Reshaping a minibinder against uridine kinase

The starting design is a 67-residue minibinder that lays two helices across a mostly helical patch of uridine kinase from Bacteroidota. All structures and binding outcomes here come from evaluating computer-generated interfaces, and none is measured.

Target sequence: MATVHFTIGITGGSGSGKTRFVTELASRFTNGELCVISQDHYYKPLEHQEADAQGIENFDLPTAIDHEQFINDIRQIKQGHSVTRKEYVFNNPAAVPKDIVLRPAPVLVVEGLFIQYFKEIDRELDLTLFIDARDHLKLARRILRDSEERGYGLNDVLYRFQHHVMPVYQSAIEPLRDTADLVIPNNHHFGRALEWLEYAIRGRLTAIHGKSGS

Starting binder: SNFGNFSTAAEWFQFMYDLIDRYKEVASVESGGGDIDKLTSKQLREVVDEVVDEYNRLEREWIEENR

The two are predicted to dock like this:
């Protein structure tokens, strides 16, 4: 159970629903058989973030991510080592970041915008899923999430989607969709695709346990 | 300059902004003339749902006209 046997990459543009897909998948595996590592914990400190021409930090660029630490932690987990990571907290000096403990499991899930773009990470993946959604739906989902969860005004969300999210999607994410093993639409829901992935993972877990003589 | 084949990203975003503004105004009128810049979470969800529905309708009409 402490050895990674299979690594799944789950990617897609901002607002595609990739994080919700991963959260739903993880909820189906509650006995330590699935480990999730997310790009969301690998942002560089604010002072190392690039600002756009208007002086607004662009957290949607590949350079916003400490990809060296991200790939190093993936490799450590695949070698059977647990990793402890401090939560990344944006622009809140009063916050006390929590420890996030990532323990090896038979199936490793790597989730992020740039897991195909970072070739060192891409090489670590056995299967890559691209969660796909129409642009107007991604925008709609970002508007609602950022308002409800982050308190951002509508104009701030629209600016960031147009000037940060979409340019990087078109240049660094969308061109790699054709190289994913599976493309999963999320224009309505992903429930059937999620169910089939769950069955596939359980089948691989059964094969792993059978080989080990259980 | 086809619907769904916008010549630039800026054209697509301007189209989206016009749709959002239209349904913000509708939500304000239906709530008795409240400030369109201070929509409740419920109103914002309604605006977004209407924008998505209208986008899908306009795109379907464009596809039919350009078959």
């Amino acid at each position: 159970m402490a050895t990674v046997h299979f690594t799944i990459g789950i990617t897609g543009g901002s607002g595609s629903g990739k994080t919700r897909f991963v959260t739903e998948l993880a909820s189906r595996f509650t006995n330590g058989e699935l480990c999730v590592i997310s790009q969301d914990h690998y942002y560089k400190p604010l002072e190392h973030q690039e600002a756009d021409a208007q002086g607004i930090e662009n957290f949607d660029l590949p350079t916003a991510i400490d990809h060296e630490q991200f790939i190093n932690d993936i490799r450590q987990i695949k070698q059977g080592h647990s990793v402890t990571r401090k939560e990344y907290v944006f622009n809140n000096p009063a916050a006390v970041p929590k420890d996030i403990v990532l323990r090896p499991a038979p199936v490793l899930v790597v989730e992020g915008l740039f897991i195909q773009y970072f070739k060192e990470i891409d090489r670590e993946l056995d299967l890559t899923l691209f969660i796909d959604a129409r642009d107007h739906l991604k925008l709609a989902r970002r508007i609602l999430r950022d308002s409800e969860e982050r308190g951002y005004g509508l104009n701030d969300v629209l600016y960031r989607f147009q000037h940060h999210v979409m340019p990087v999607y078109q240049s660094a994410i969308e061109p790699l969709r054709d190289t994913a093993d599976l493309v999963i639409p999320n224009n309505h829901h992903f429930g059937r695709a999620l169910e089939w992935l769950e069955y596939a993972i359980r089948g691989r877990l059964t094969a792993i346990h059978g080989k080990s003589g259980s | 300059s086809n619907f769904g084949n916008f010549s630039t990203a800026a054209e697509w975003f301007q189209f989206m902004y016009d749709l959002i503004d239209r349904y913000k105004e509708v939500a304000s009128v239906e709530s008795g003339g409240g400030d369109i810049d201070k929509l409740t979470s419920k109103q914002l969800r309604e605006v977004v749902d209407e924008v998505v529905d209208e986008y899908n309708r306009l795109e379907r009409e464009w596809i039919e006209e350009n078959r």

Residues numbered up to 67 below are the binder's, and higher numbers are the target's. On the binder's first helix, W12 and M16 rest against H136 and L139, while F13 meets F161, Q162 and M166. Y17 hydrogen-bonds to Q162 and joins I20 against L158, and K24 touches L154. On the second helix, L44, V48 and V52 cover a nonpolar stretch formed by L137, A140, I143 and L144. Y55 and N56 meet H136, and salt bridges link R45 to E148 and E59 to R134.

Under K to R at position 24, L to F at 44 and V to Q at 48, predicted affinity moves sharply downward. The mutant cannot be placed reliably, so only the old contacts offer clues. V48 lies against A140, I143 and L144, where a polar glutamine would probably be poorly accommodated, though the other replacements may contribute.

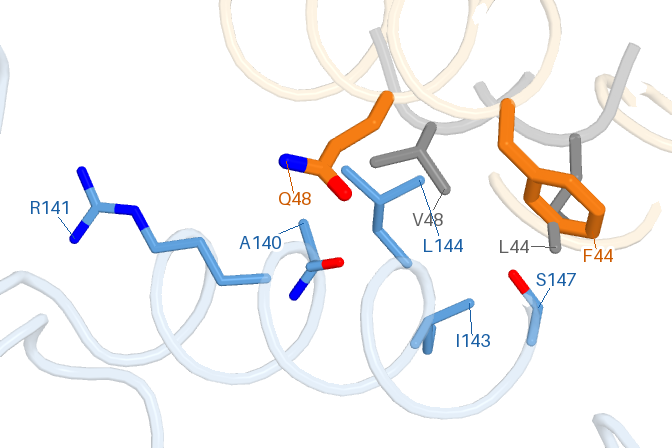
L to F at 44 and V to Q at 48, old side chains gray and new ones orange, with target residues including A140, I143 and L144 in blue. Dashes in these pictures mark polar contacts in a single prediction; the text counts only contacts that most of the models share.

The model suggests that W to A at position 12, Y to K at 17 and L to N at 58 leave affinity far lower than before. No dependable pose emerges. Alanine removes the broad ring resting on D135, H136 and L139, and lysine removes the one beside L158 and Q162. L58 has no consistent target contact, but asparagine could weaken its helix.

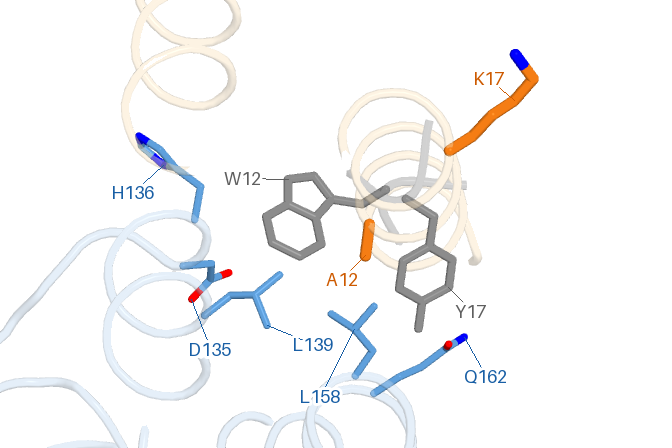
W to A at 12 and Y to K at 17, overlaid on the earlier pose, with target H136, L139, L158 and Q162.

Looking at F to L at position 13 and Y to Q at 55, the predicted binding verdict is strongly unfavorable. The binder's placement becomes uncertain. Each helix gives up an aromatic ring, one against F161 and M166 and the other against H136, and smaller side chains may cover those surfaces poorly.

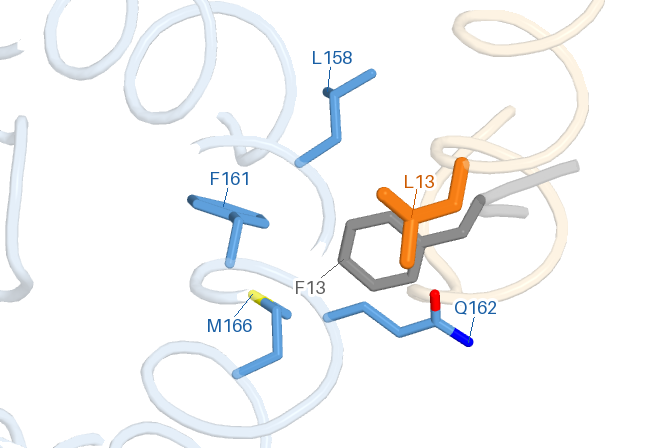
F to L at 13, with target L158, F161, Q162 and M166.

For K to P at position 24, V to I at 48 and E to Q at 59, the model expects binding to fall steeply. Without a trustworthy pose, the cause is open. Proline may disrupt the first helix near L154, isoleucine adds bulk against A140, and neutral glutamine cannot keep the salt bridge to R134.

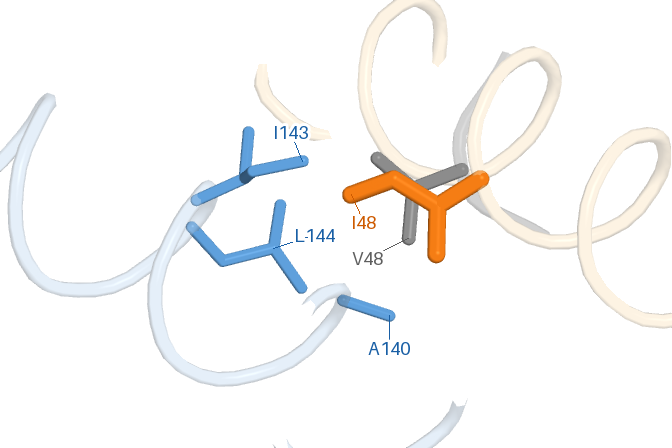
V to I at 48, with target A140, I143 and L144.

Under K to Q at position 24 and Y to H at 55, computed affinity moves far downward. The model settles on no clear arrangement. Both side chains shorten, which might loosen the original packing against L154 and H136.

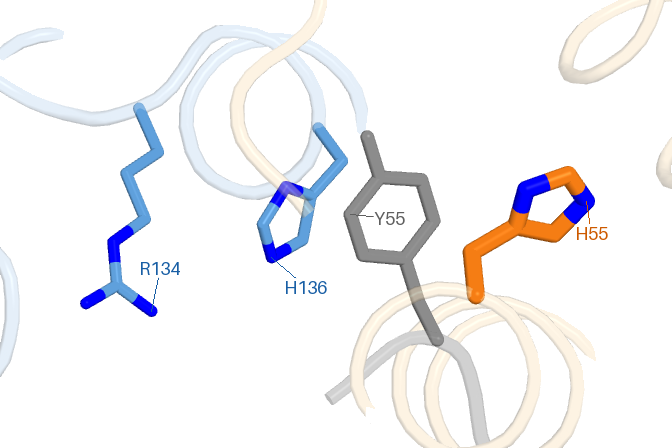
Y to H at 55, with target R134 and H136.

The model suggests that M to K at position 16 and L to Q at 44 leave affinity lower than before. K16 only grazes D135, abandoning methionine's contacts with H136 and L139, and Q44 trades I143 for a hydrogen bond to S147. The binder shifts, bringing L19 onto the target and drawing F13 off F161 and Q162. The new contacts apparently do not repay the lost packing.

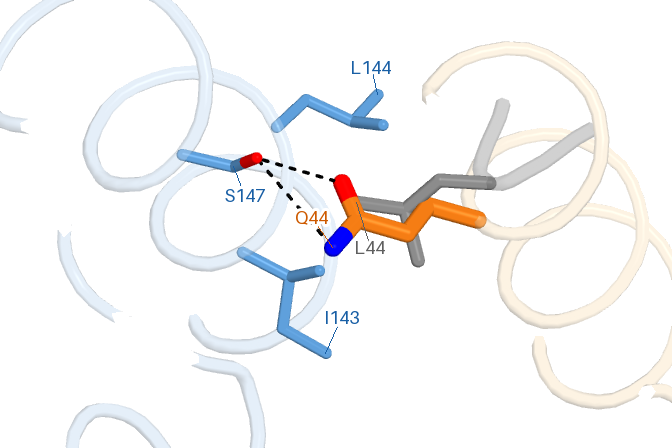
L to Q at 44, with target I143, L144 and S147.

With W to F at position 12, F to Y at 13 and R to Y at 45, the computed verdict is heavily unfavorable. No reliable complex is available to inspect. Plausible costs include a smaller ring against H136 and L139, a hydroxyl near nonpolar F161, and the loss of the charge that pairs with E148.

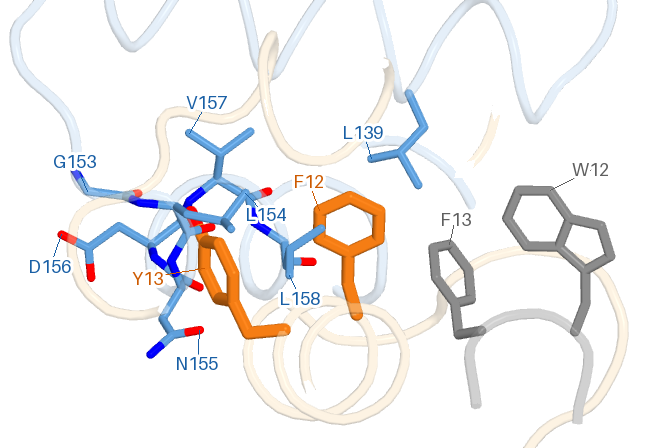
W to F at 12 and F to Y at 13, overlaid on the earlier pose, with target L139, L154 and L158.

For I to L at position 20 and L to F at 44, the model expects binding to fall. L20 keeps L158 and adds I143, while F44 reaches beyond I143 to L144 and L154. Meanwhile, V48 loses I143. Crowding is one possible reading, and touching more residues need not mean fitting better.

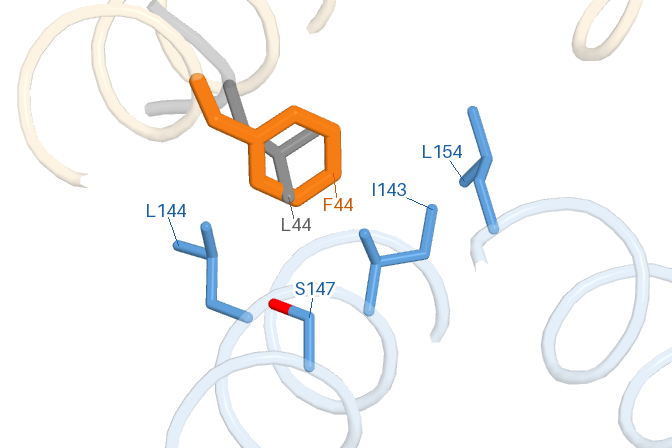
L to F at 44, with target I143, L144 and L154.

Under F to M at position 13 and Y to F at 55, modelled affinity drops a long way. M13 touches L139 and F161 but lets go of Q162 and M166, and Y17 loses its hydrogen bond. F55 stays against H136. New contacts from the binder's loop to L154 seem insufficient to compensate.

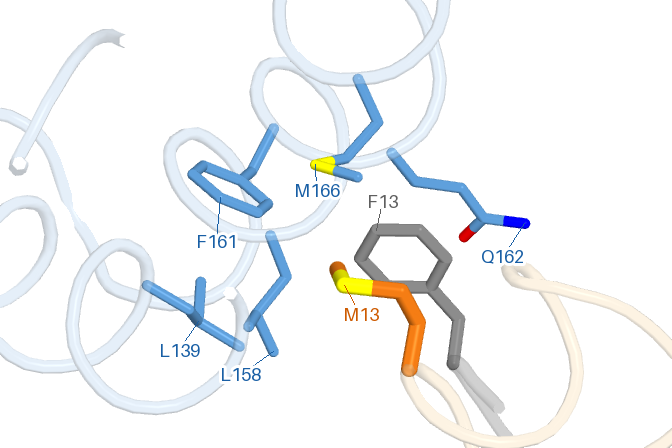
F to M at 13, with target L139, F161, Q162 and M166.

The model suggests that A to P at position 9, Y to K at 17 and N to E at 56 leave affinity higher than before. P9 gains a contact with Q170, and the longer E56 rests against H136 while preserving the hydrogen bond. K17 gives up tyrosine's contacts, but W12 reaches F161, F3 meets D135, and the S1 backbone hydrogen-bonds to E174. These gains plausibly outweigh the loss, although no single replacement can be credited. All three carry forward in the best design so far.

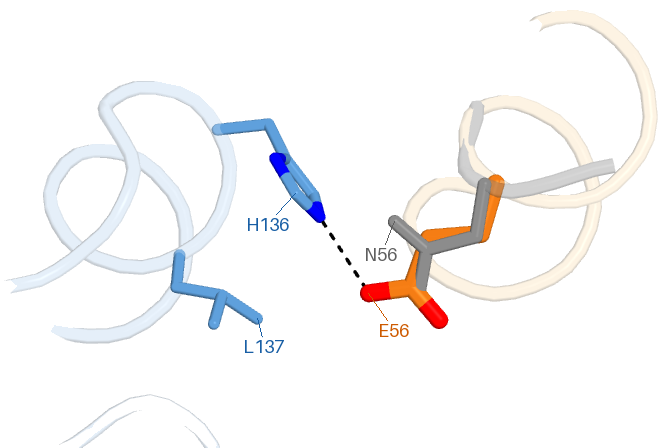
N to E at 56, with target H136 and L137.

Looking at R to F at position 45 and E to K at 59, the predicted verdict is strongly unfavorable. The pose is unresolved, but neither original salt bridge can survive. Phenylalanine offers E148 no charge, and lysine would be expected to repel R134.

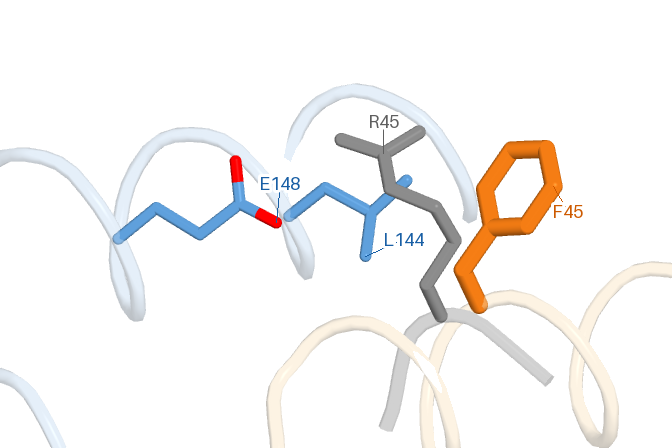
R to F at 45, overlaid on the earlier pose, with target L144 and E148.

For A to E at position 10 and D to M at 21, the model expects binding to hold about level. Neither original residue engages the target consistently. E10 still does not, and M21 merely brushes N155 and L158, so both seem peripheral here, although I20 picks up L154. Neither replacement is kept.

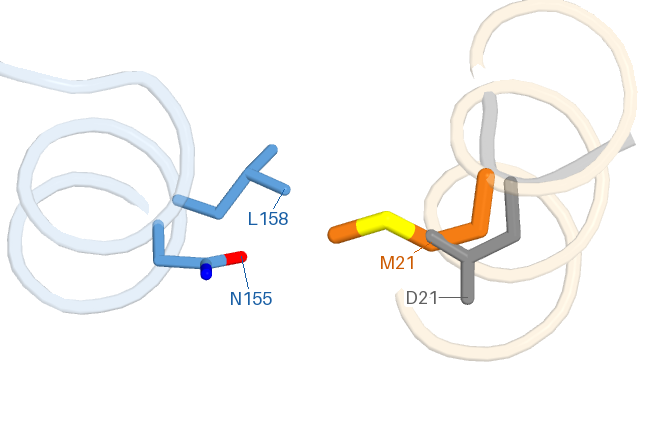
D to M at 21, with target N155 and L158.

Under M to W at position 16 and E to H at 56, predicted affinity moves steeply downward. W16 still meets H136 and L139, and H56 still hydrogen-bonds to H136. The losses appear elsewhere, as S1 parts from E174, F3 from D135 and V48 from I143. Bulkier side chains may keep their own partners while unseating other parts of the binder.

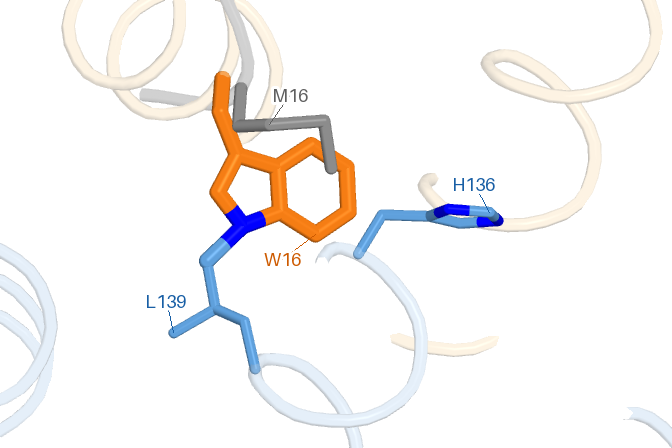
M to W at 16, with target H136 and L139.

The model suggests that K to A at position 24 and S to Q at 41 raise affinity. Where serine hardly reaches E148, glutamine lies against it and hydrogen-bonds to S147 and the backbone of L144, a role suited to its longer reach and amide tip. A24 largely withdraws from L154, perhaps making room for I20 and I36, which now meet it. The gain comes despite losing the L44 contact with I143 and the R45 salt bridge. Both replacements join the best design so far.

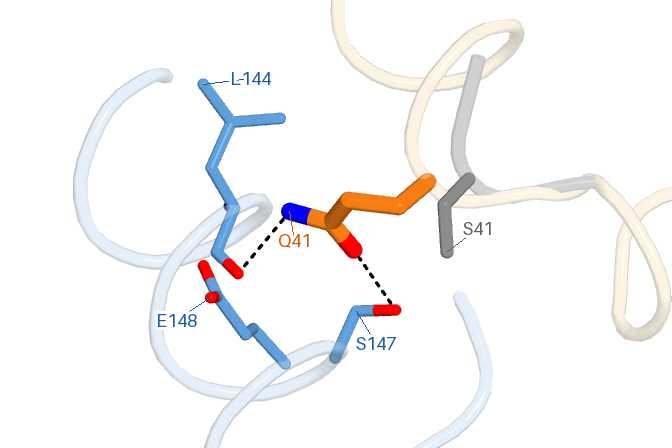
S to Q at 41, with target L144, S147 and E148.

With Y to F at position 55, E to R at 56 and E to D at 59, the modelled verdict is unfavorable. F55 remains against H136 and D59 still pairs with R134, whereas R56 loses both the hydrogen bond and the packing with H136. That makes position 56 the likeliest cause, though it is not tested alone.

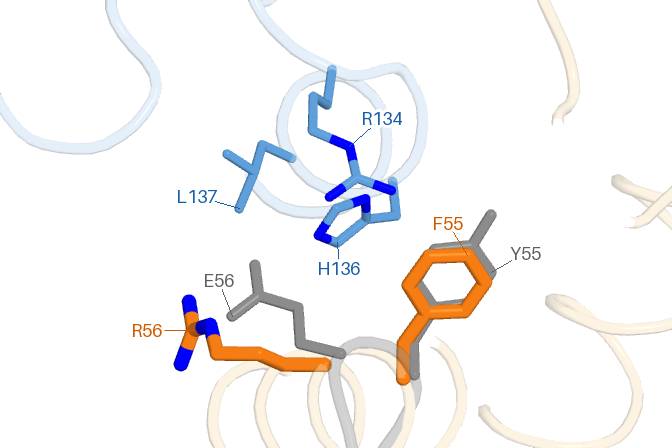
Y to F at 55 and E to R at 56, with target R134, H136 and L137.

For A to E at position 10 and W to E at 12, the model expects binding to stay roughly where it is. E12 surrenders tryptophan's broad packing and sits near the similarly charged D135. However, E10 now touches M166 and hydrogen-bonds to Q170, and K17 meets L158. These gains may offset the loss, and the best design so far is unchanged.

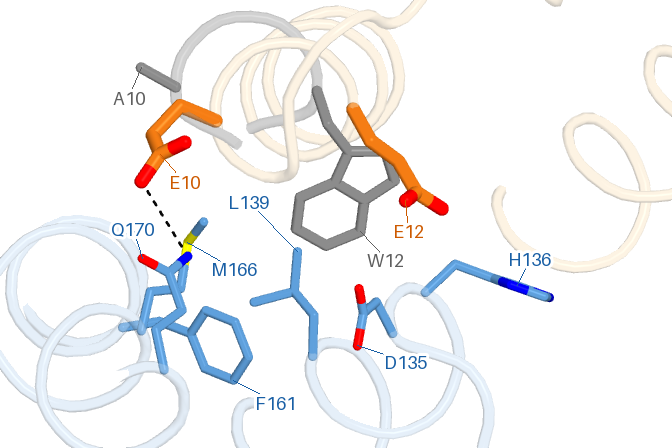
W to E at 12 and A to E at 10, with target D135, M166 and Q170.

Under W to K at position 12 and Y to Q at 55, computed affinity moves downward. K12 forms a salt bridge with D135 but leaves H136, L139, F161 and M166, while Q55 still touches H136. The charge pair is probably too little return for two aromatic rings.

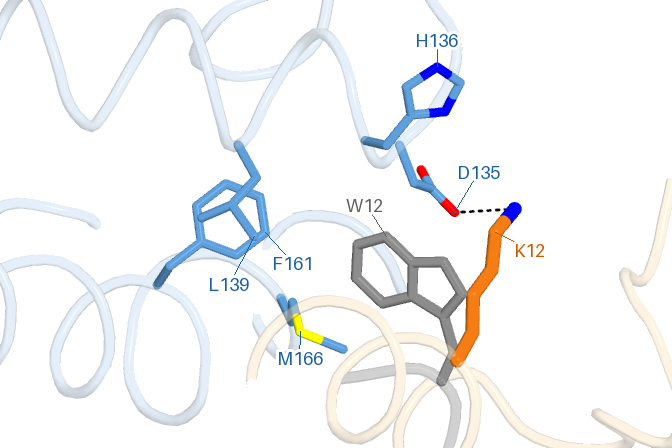
W to K at 12, with target D135, H136, L139 and F161.

The model suggests that F to Y at position 13, Q to D at 41 and V to G at 48 leave affinity about where it was. Y13 keeps F161, Q162 and M166 and hydrogen-bonds to the backbone of L158. D41 retains S147 but brings negative charge near E148, and G48 sheds nearly all of valine's packing. I20 and L44 close onto I143 and the R45 salt bridge returns, so gains and losses may cancel. This mutant is not carried forward.

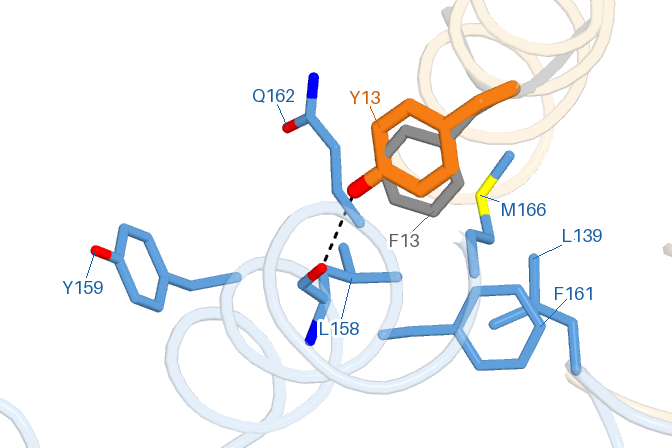
F to Y at 13, with target L158, F161, Q162 and M166.

The best design overall carries P9, K17, A24, Q41 and E56. It has a confidently modelled interface and is predicted to bind better than the starting design.

Final binder: SNFGNFSTPAEWFQFMKDLIDRYAEVASVESGGGDIDKLTQKQLREVVDEVVDEYERLEREWIEENR

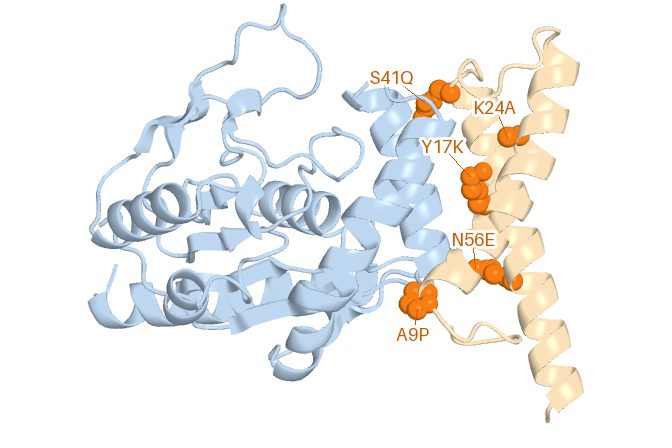
The final complex, target pale blue and binder pale orange, with side chains that differ from the start as orange spheres.

The predictions favor a nonpolar center with well-placed polar contacts around it, though every mutant combines replacements, so preferences at single positions remain inferences. On the first helix, they favor an aromatic ring at 13 against F161 and M166, methionine at 16 against H136 and L139, and isoleucine at 20 against L154 and L158. W12 packs broadly, although glutamate is tolerated there alongside E10. Proline at 9 and a small residue at 24 accompany the gains, and the loop residues I36 and D37 engage L154 and N155.

On the second helix, the predictions favor medium-sized aliphatic side chains at 44, 48 and 52, with glycine at 48 tolerated in one combination. Glutamine at 41 supplies hydrogen bonds near S147, tyrosine at 55 and glutamate at 56 hold H136, and an acid at 59 pairs with R134. They argue against extra bulk or polarity at 16 and 44, nonaromatic residues at 13, positive charge at 56 or 59, and removing aromatic rings from both helices at once.